The target is a DUF3828 domain-containing protein from Geobacteraceae. Its binding site combines a helical surface, neighbouring strands and a long, proline-rich loop.

Target sequence: MPPRYLLLLATLVLYACTLSNPAADTERQVKSVIMRYNQLLADGYRSMNMNPLQEVATVEQATRLYHHMAALGEGKLRMDSALKGITFVKTEYPRPGEAVIQTRENWDFTHINIDTGKKFAEERGFIYEMRYQMKRDGSRWAITNVDTLSGTSTDTVIPWPEKKRPPPEPLYG

Starting minibinder, 75 residues: MSESRKFAKRMLKAMLKNFGNADEEIKESIEYIIELAEDEDATDEEIKEELKDLYFDAPEFVKQMVKMVLRAFYK

Predicted starting complex, target first:
């Protein structure tokens, strides 16, 4: 590394120390990991290969996504997905080196029949509420689990029934 | 067997295979719907009603797959 870059690096470290905000730095890091995760996830569904998720997620988490993709593939479907927007709703740090992040995410999905190349289904403006569990592994943060808290679609093709009502009470017991 | 039922059966079997340590009740519901799809005496309406019930009971990521299966019976 040239001496000029060593000096620039040292200056940046000193500047960070004088403006140090460890909570803000950590929050920036975990959000960046989530953004990278979602990019790799979309690429993984498109290419039908989830191995790159391990850059930012545990093997266990990447395997869960592999199984979802594999189920689609056995149904002769591939998912093309696009993240249209993300809001970081809540950030918690329950213990040192642990983070819990809740998001609201806007996705467009297209399912394609891999045998025919034809579009099977499309979902636009799908809203996920997600919760990411993350742990620091050395100098990097990794996603260990992602829970889907809710999913909301604008799709009206399926006429959903009203919520089930409790059985009526007997009139005379 | 209709194209809708062939697709439903394929997807539901794939879900069983990849579901992992899923809730036993959800697993049993999926197995029952596969049986309905194979039963010539069962109606598509019976299959759709069971898929809707499964949708209400399933975890969110399973709901999306169930919805996709259910869609095969509309148009």
């Amino acid at each position: 590394m040239p001496p000029r870059y060593l000096l620039l690096l040292a200056t940046l470290v000193l500047y960070a120390c004088t403006l140090s905000n460890p909570a803000a730095d950590t929050e920036r890091q975990v959000k960046s990991v989530i953004m990278r995760y979602n990019q790799l996830l979309a690429d993984g569904y498109r290419s039908m290969n989830m191995n790159p998720l391990q850059e930012v997620a545990t093997v266990e988490q990447a395997t869960r996504l592999y199984h979802h993709m594999a189920a689609l593939g056995e149904g002769k479907l591939r998912m093309d997905s696009a993240l249209k927007g993300i809001t970081f709703v809540k950030t918690e740090y329950p213990r040192p080196g642990e983070a819990v992040i809740q998001t609201r995410e806007n996705w467009d999905f297209t399912h394609i029949n891999i045998d025919t190349g034809k579009k099977f289904a499309e979902e636009r403006g799908f809203i996920y509420e997600m919760r990411y569990q993350m742990k620091r592994d050395g100098s990097r943060w990794a996603i260990t689990n992602v829970d889907t808290l809710s999913g909301t679609s604008t799709d009206t093709v399926i006429p959903w029934p009203e919520k089930k009502r409790p059985p009526p009470e007997p009139l005379y017991g | 067997m209709s194209e809708s039922r062939k697709f439903a059966k394929r997807m539901l079997k794939a879900m069983l295979k990849n579901f992992g340590n899923a809730d036993e009740e959800i697993k049993e519901s999926i197995e029952y719907i596969i049986e309905l799809a194979e039963d010539e005496d069962a109606t598509d309406e019976e299959i759709k009603e069971e898929l809707k019930d499964l949708y209400f009971d399933a975890p969110e990521f399973v709901k999306q797959m169930v919805k996709m299966v259910l869609r095969a019976f509309y148009k």

The binder's first helix lies against the target's helical stretch from H67 to G75. Its third helix meets the target loop around W160, and its fourth spans the helical surface, strands and loop. All structures here are models, and computation alone, without measurement, decides whether a change strengthens, weakens or maintains binding. Each variant is made from the baseline, the best design up to that point.

Binder E60, in helix 4, rests against target T148. Would the E60T variant be predicted to bind better or worse than the baseline?

Worse, so E60 stays. Threonine touches target T148 and Y128, and binder K67 gains a salt bridge to target D155. These contacts do not explain the decline.

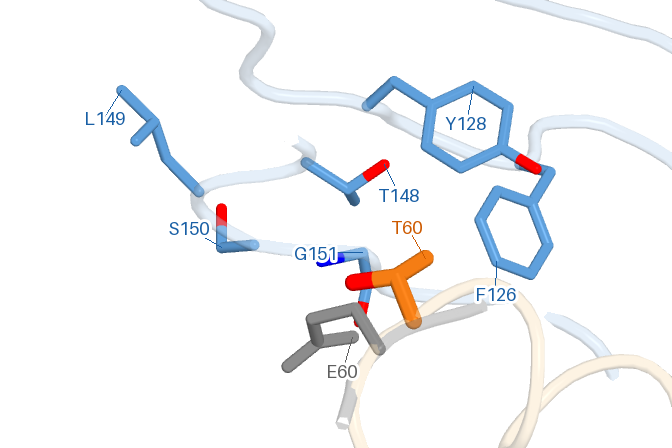
E60T is shown with the old side chain in gray, the new one in orange, and target residues including Y128 and T148 in blue. These views use one predicted model apiece and draw its polar contacts as dashes; the text goes by what most predictions agree on, which may be fewer bonds.

Binder M11, in helix 1, lies over target G75. Which bin does M11G fall into: stronger predicted binder, weaker, or no change?

Weaker, by a wide margin, and the variant cannot be placed reliably on the target. Glycine probably leaves the surface over G75 uncovered, and its flexibility may also loosen the binder's helix.

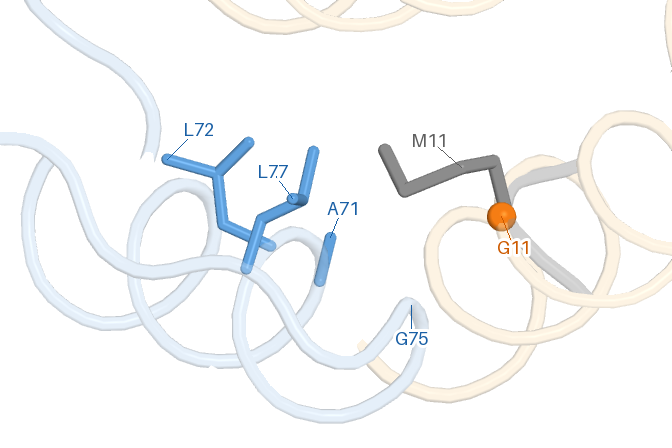
M11G is shown beside target A71, L72, G75 and L77.

Binder K67, in helix 4, forms a salt bridge with target E123, hydrogen-bonds to S153 and leans on I158 and W160. In which direction does K67W push predicted binding?

Downward. Tryptophan hydrogen-bonds to target E123 and touches F126, S153, T156 and I158. Contacts also shift elsewhere, with binder N18 losing target H67. The ring's new contacts probably fail to repay the lost charge pair.

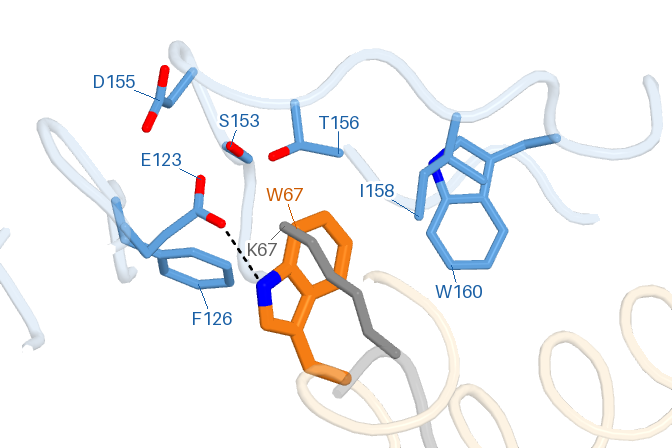
K67W is shown among target residues including E123, F126, S153 and I158.

Binder L70, in helix 4, nestles against target I158 and W160. Is L70W expected to compromise binding relative to the baseline?

Yes, it is. Tryptophan hydrogen-bonds to the backbone of target P159 and touches P161, but gives up both of leucine's partners, while binder N18 loses its hydrogen bond to target H67. The compact leucine seems to fit this hydrophobic patch better.

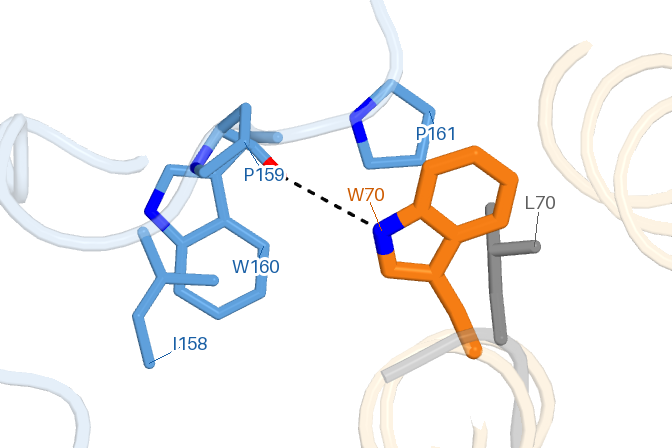
L70W is shown with target I158, P159, W160 and P161.

Binder R10, in helix 1, lies along target E74 and G75. Is R10K favourable or unfavourable for modelled binding?

Strongly unfavourable. Lysine only grazes those residues and the binder shifts, losing the hydrogen bond from its N18 to target H67 and the contact from its F56 to target P161. Since the charge is preserved, arginine's reach and broad, flat tip are probably what matter.

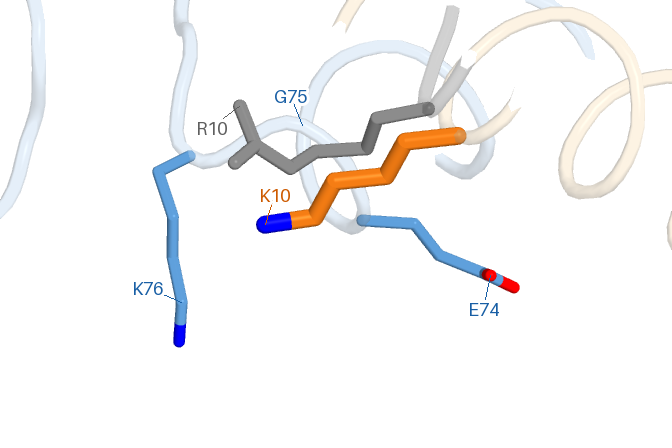
R10K is shown near target E74, G75 and K76.

Binder N18, in helix 1, hydrogen-bonds to target H67 and sits against H67, A70 and A71. Would the N18V variant be predicted to bind better or worse than the baseline?

Far worse, with no dependable model of the complex. Valine's side chain cannot form hydrogen bonds and branches close to the backbone, which suits helices poorly. Either property could contribute.

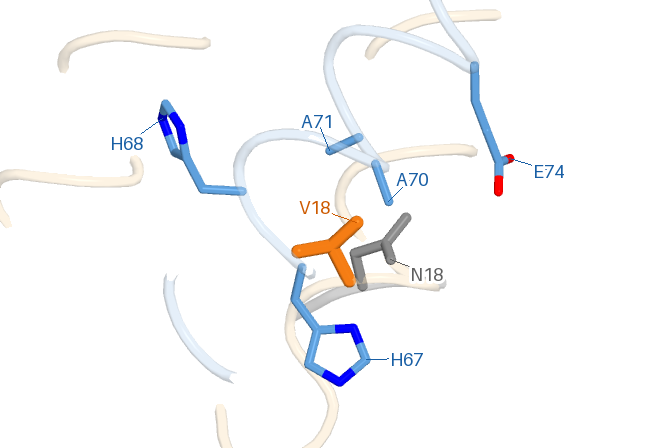
N18V is overlaid on the earlier design's pose, near target H67, A70 and A71.

Binder A14, in helix 1, tucks against target A71 and E74. Does A14H belong with the stronger predicted binders, the weaker ones, or the unchanged?

The much weaker ones. Its position on the target becomes uncertain. The two helices probably approach too closely here to admit an imidazole ring in place of a methyl group.

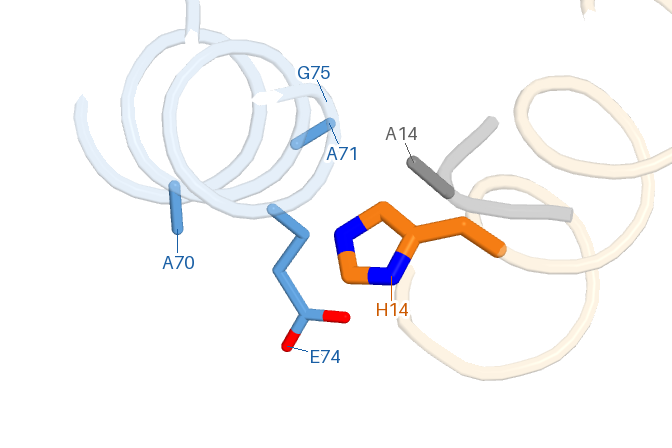
A14H is shown facing target A70, A71, E74 and G75.

Binder N18 still contacts target H67, A70 and A71, with a hydrogen bond to the histidine. In which direction does N18Y push predicted binding?

Sharply upward, and N18Y enters the baseline. Tyrosine keeps all those neighbours, has a backbone hydrogen bond with target H67, and extends to touch and hydrogen-bond with E74. Unlike valine, it offers a long, flat surface with a polar tip, which likely covers this alanine-rich stretch while reaching the acid beyond.

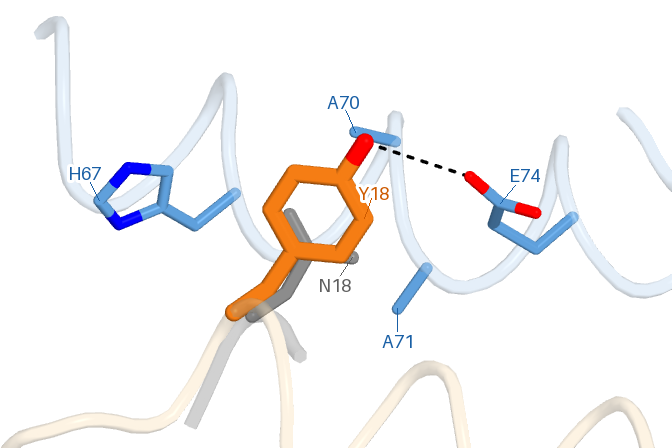
N18Y is shown with target H67, A70, A71 and E74.

Binder M68, in helix 4, meets target L77, H111 and F120. Is M68L expected to compromise binding relative to the baseline?

No, it is a predicted improvement, and it is carried forward with N18Y. Leucine keeps target H111 and F120 but loses L77, so the contacts alone do not account for the gain. A less flexible hydrophobic side chain may cost less to settle against these rings.

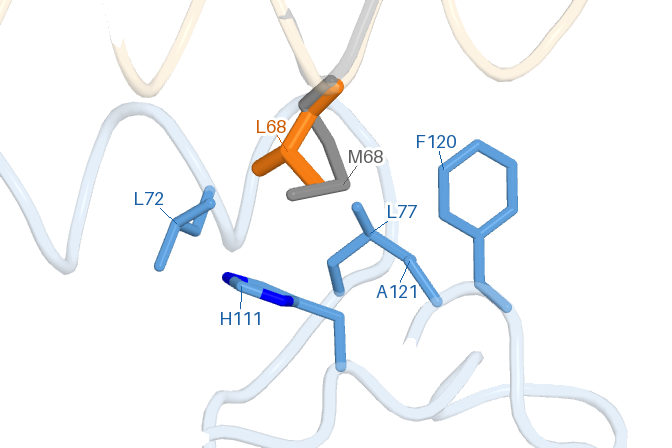
M68L is shown among target residues including L77, H111 and F120.

Binder F61, in helix 4, only brushes target H68. Is F61E favourable or unfavourable for modelled binding?

Neither; it looks neutral, and F61 stays. Glutamate makes similarly marginal contact with target H68. The position seems peripheral enough in this baseline to accept very different chemistry.

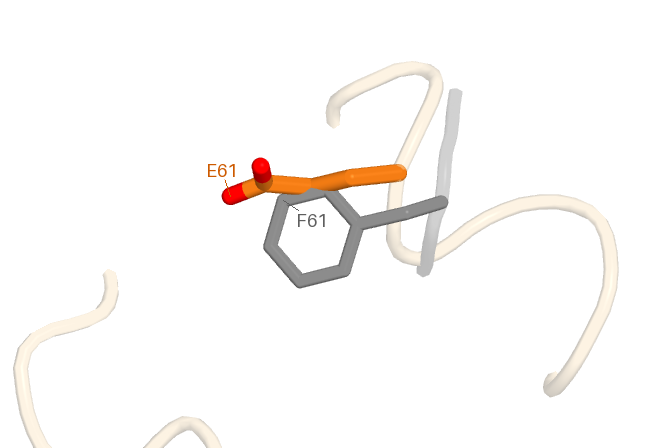
F61E is shown with no target residue close enough to be drawn.

Binder A14 presents its methyl group to target A71 and E74. Would the A14R variant be predicted to bind better or worse than the baseline?

Far worse, and no trustworthy bound arrangement emerges. Arginine could in principle pair with target E74, but this result and the histidine one together suggest that there is too little room for a large side chain.

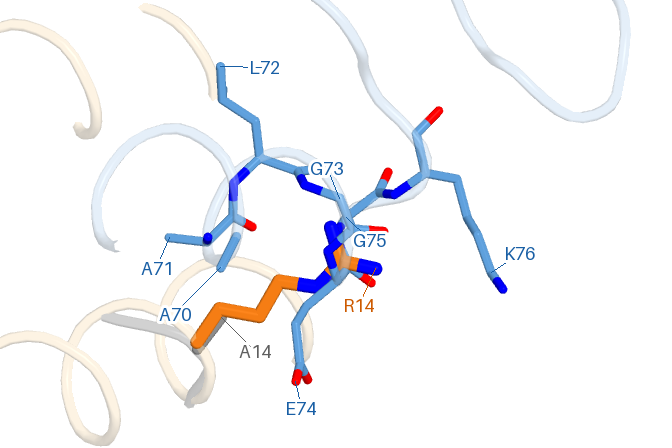
A14R is overlaid on the earlier design's pose, beside target A70 through K76.

Binder F56, in helix 3, rests on target P161 and K164. Which bin suits F56E: stronger predicted binder, weaker, or no change?

Weaker. Glutamate finds no lasting partner despite the nearby positive charges, and binder R71 loses contact with target I158. The target's proline ring and lysine stalk appear to prefer a nonpolar neighbour here.

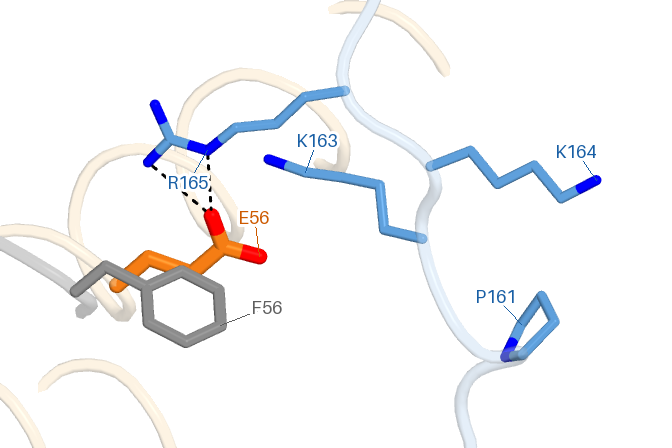
F56E is shown near target P161, K163, K164 and R165.

Binder M11 covers target G75 from helix 1. In which direction does M11V push predicted binding?

Nowhere; it stays about level, and methionine is retained. Valine hardly reaches target G75, binder Y18 loses its hydrogen bond to target E74, and binder K67 parts from target I158. Given the glycine result, a modest hydrophobic side chain seems sufficient here.

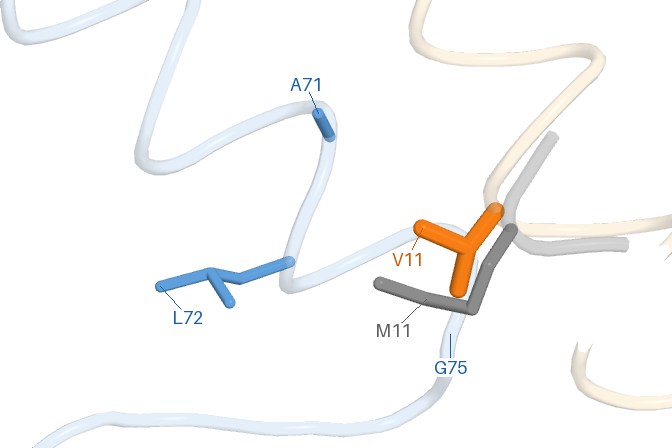
M11V is shown beside target A71, L72 and G75.

Binder R71, in helix 4, forms a salt bridge with target D155 and touches A121, V157 and I158. Is R71K expected to compromise binding relative to the baseline?

No, predicted binding improves, and R71K joins N18Y and M68L in the baseline. Lysine keeps the bridge to target D155 and the contact with I158 while shedding the others. Its slimmer tip may fit more easily, though the contacts give no clear reason for the gain.

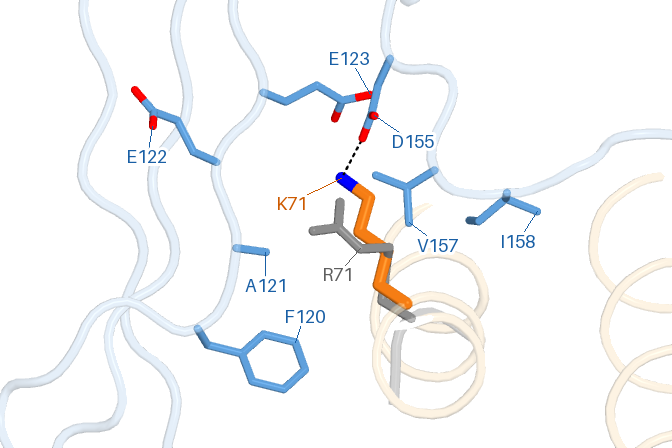
R71K is shown among target residues including A121, D155, V157 and I158.

Binder Y74, at the end of helix 4, leans on target I158 and P159. Is Y74F favourable or unfavourable for modelled binding?

Neither, so tyrosine remains. Phenylalanine touches target P161 instead, while binder E49, D53 and F56 lose contacts with target R165, K164 and P161, respectively. The hydroxyl appears dispensable, perhaps because the loop offers a ring more than one resting place.

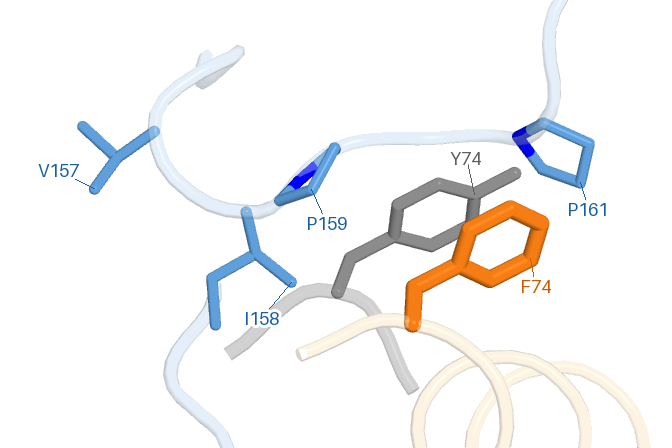
Y74F is shown with target V157, I158, P159 and P161.

Binder M11 now touches both G75 and L77 of the target. Would the M11W variant be predicted to bind better or worse than the baseline?

Far worse. Tryptophan contacts target A71, L72 and G75, and binder E60 gains a hydrogen bond to the backbone of target G151. However, binder E49 and E50 lose their salt bridges to target R165, and binder D53 leaves target K164. The bulky ring may act as a wedge that disturbs distant contacts.

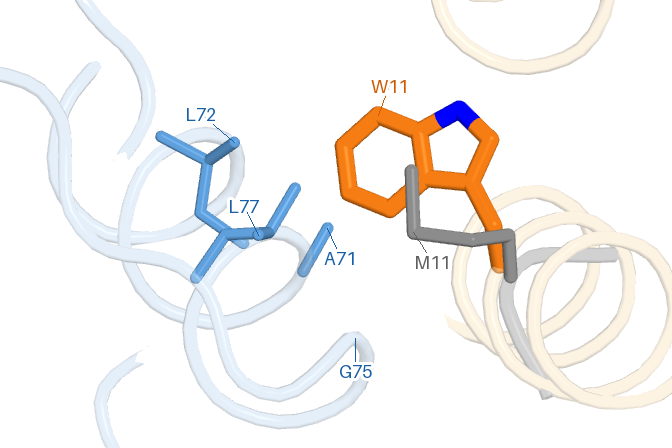
M11W is shown facing target A71, L72, G75 and L77.

Binder F56 now lies against target P161, K163 and K164. Does F56L sort as a stronger predicted binder, a weaker one, or no change?

Essentially no change, and F56 is kept. Leucine retains target P161 and K163, and binder K52 picks up P161, while binder E49 and D53 lose their bridges to target R165 and D53 its contact with K164. Set beside glutamate, this suggests that hydrophobic character matters more here than an aromatic ring.

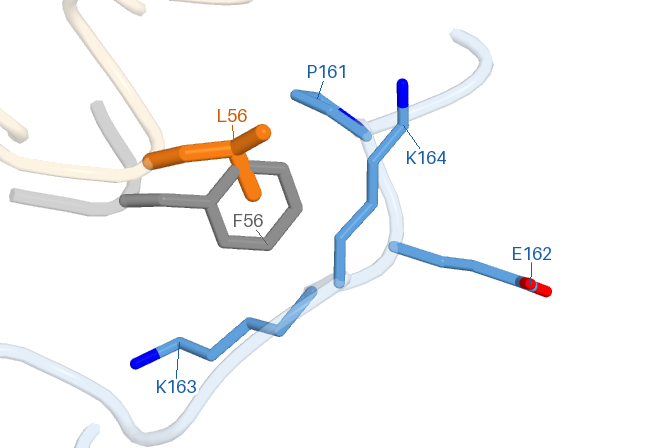
F56L is shown near target P161, E162, K163 and K164.

Binder F19, in helix 1, contacts target H67, H68 and A71. In which direction does F19Y push predicted binding?

It stays roughly put, and the change is not adopted. Tyrosine has no consistent target contact, binder F61 gains target A71, and binder K67 loses target W160. F61 may partly compensate for the displaced ring.

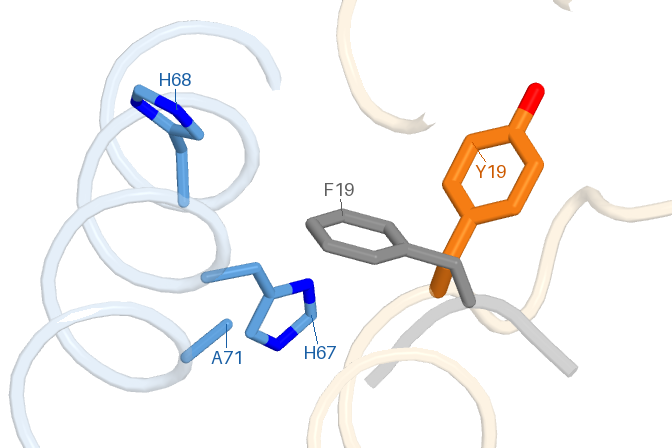
F19Y is shown beside target H67, H68 and A71.

The best design overall carries N18Y, M68L and R71K. It is predicted to bind far better than the starting design, and its interface is modelled with confidence.

Final sequence: MSESRKFAKRMLKAMLKYFGNADEEIKESIEYIIELAEDEDATDEEIKEELKDLYFDAPEFVKQMVKLVLKAFYK

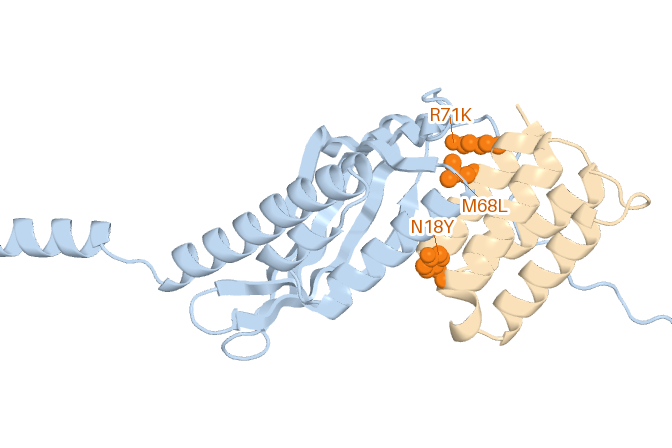
The whole final complex is shown with the target in pale blue, the binder in pale orange, and side chains that differ from the start as orange spheres.

Against the target helix from H67 to G75, the predictions favor a close fit of shapes, and all the large effects arise there. Binder position 18 does best with tyrosine, probably for its coverage, since its hydrogen bond to target E74 is absent from the final model. Binder position 14 favors a small alanine, position 10 arginine, and position 11 a moderate hydrophobic residue such as methionine or valine. The choices to avoid are valine at 18, histidine or arginine at 14, lysine at 10, and glycine or tryptophan at 11.

Across the strands and loop, the predictions favor leucine at binder position 68 against target H111 and F120, and at binder position 70 against target I158 and W160. Binder lysines at 67 and 71 complement target E123 and D155, and phenylalanine or leucine at binder position 56 covers target P161. Binder positions 19, 61 and 74 tolerate the changes tried, whereas tryptophan at 67 or 70 and glutamate at 56 lower predicted binding and are best avoided.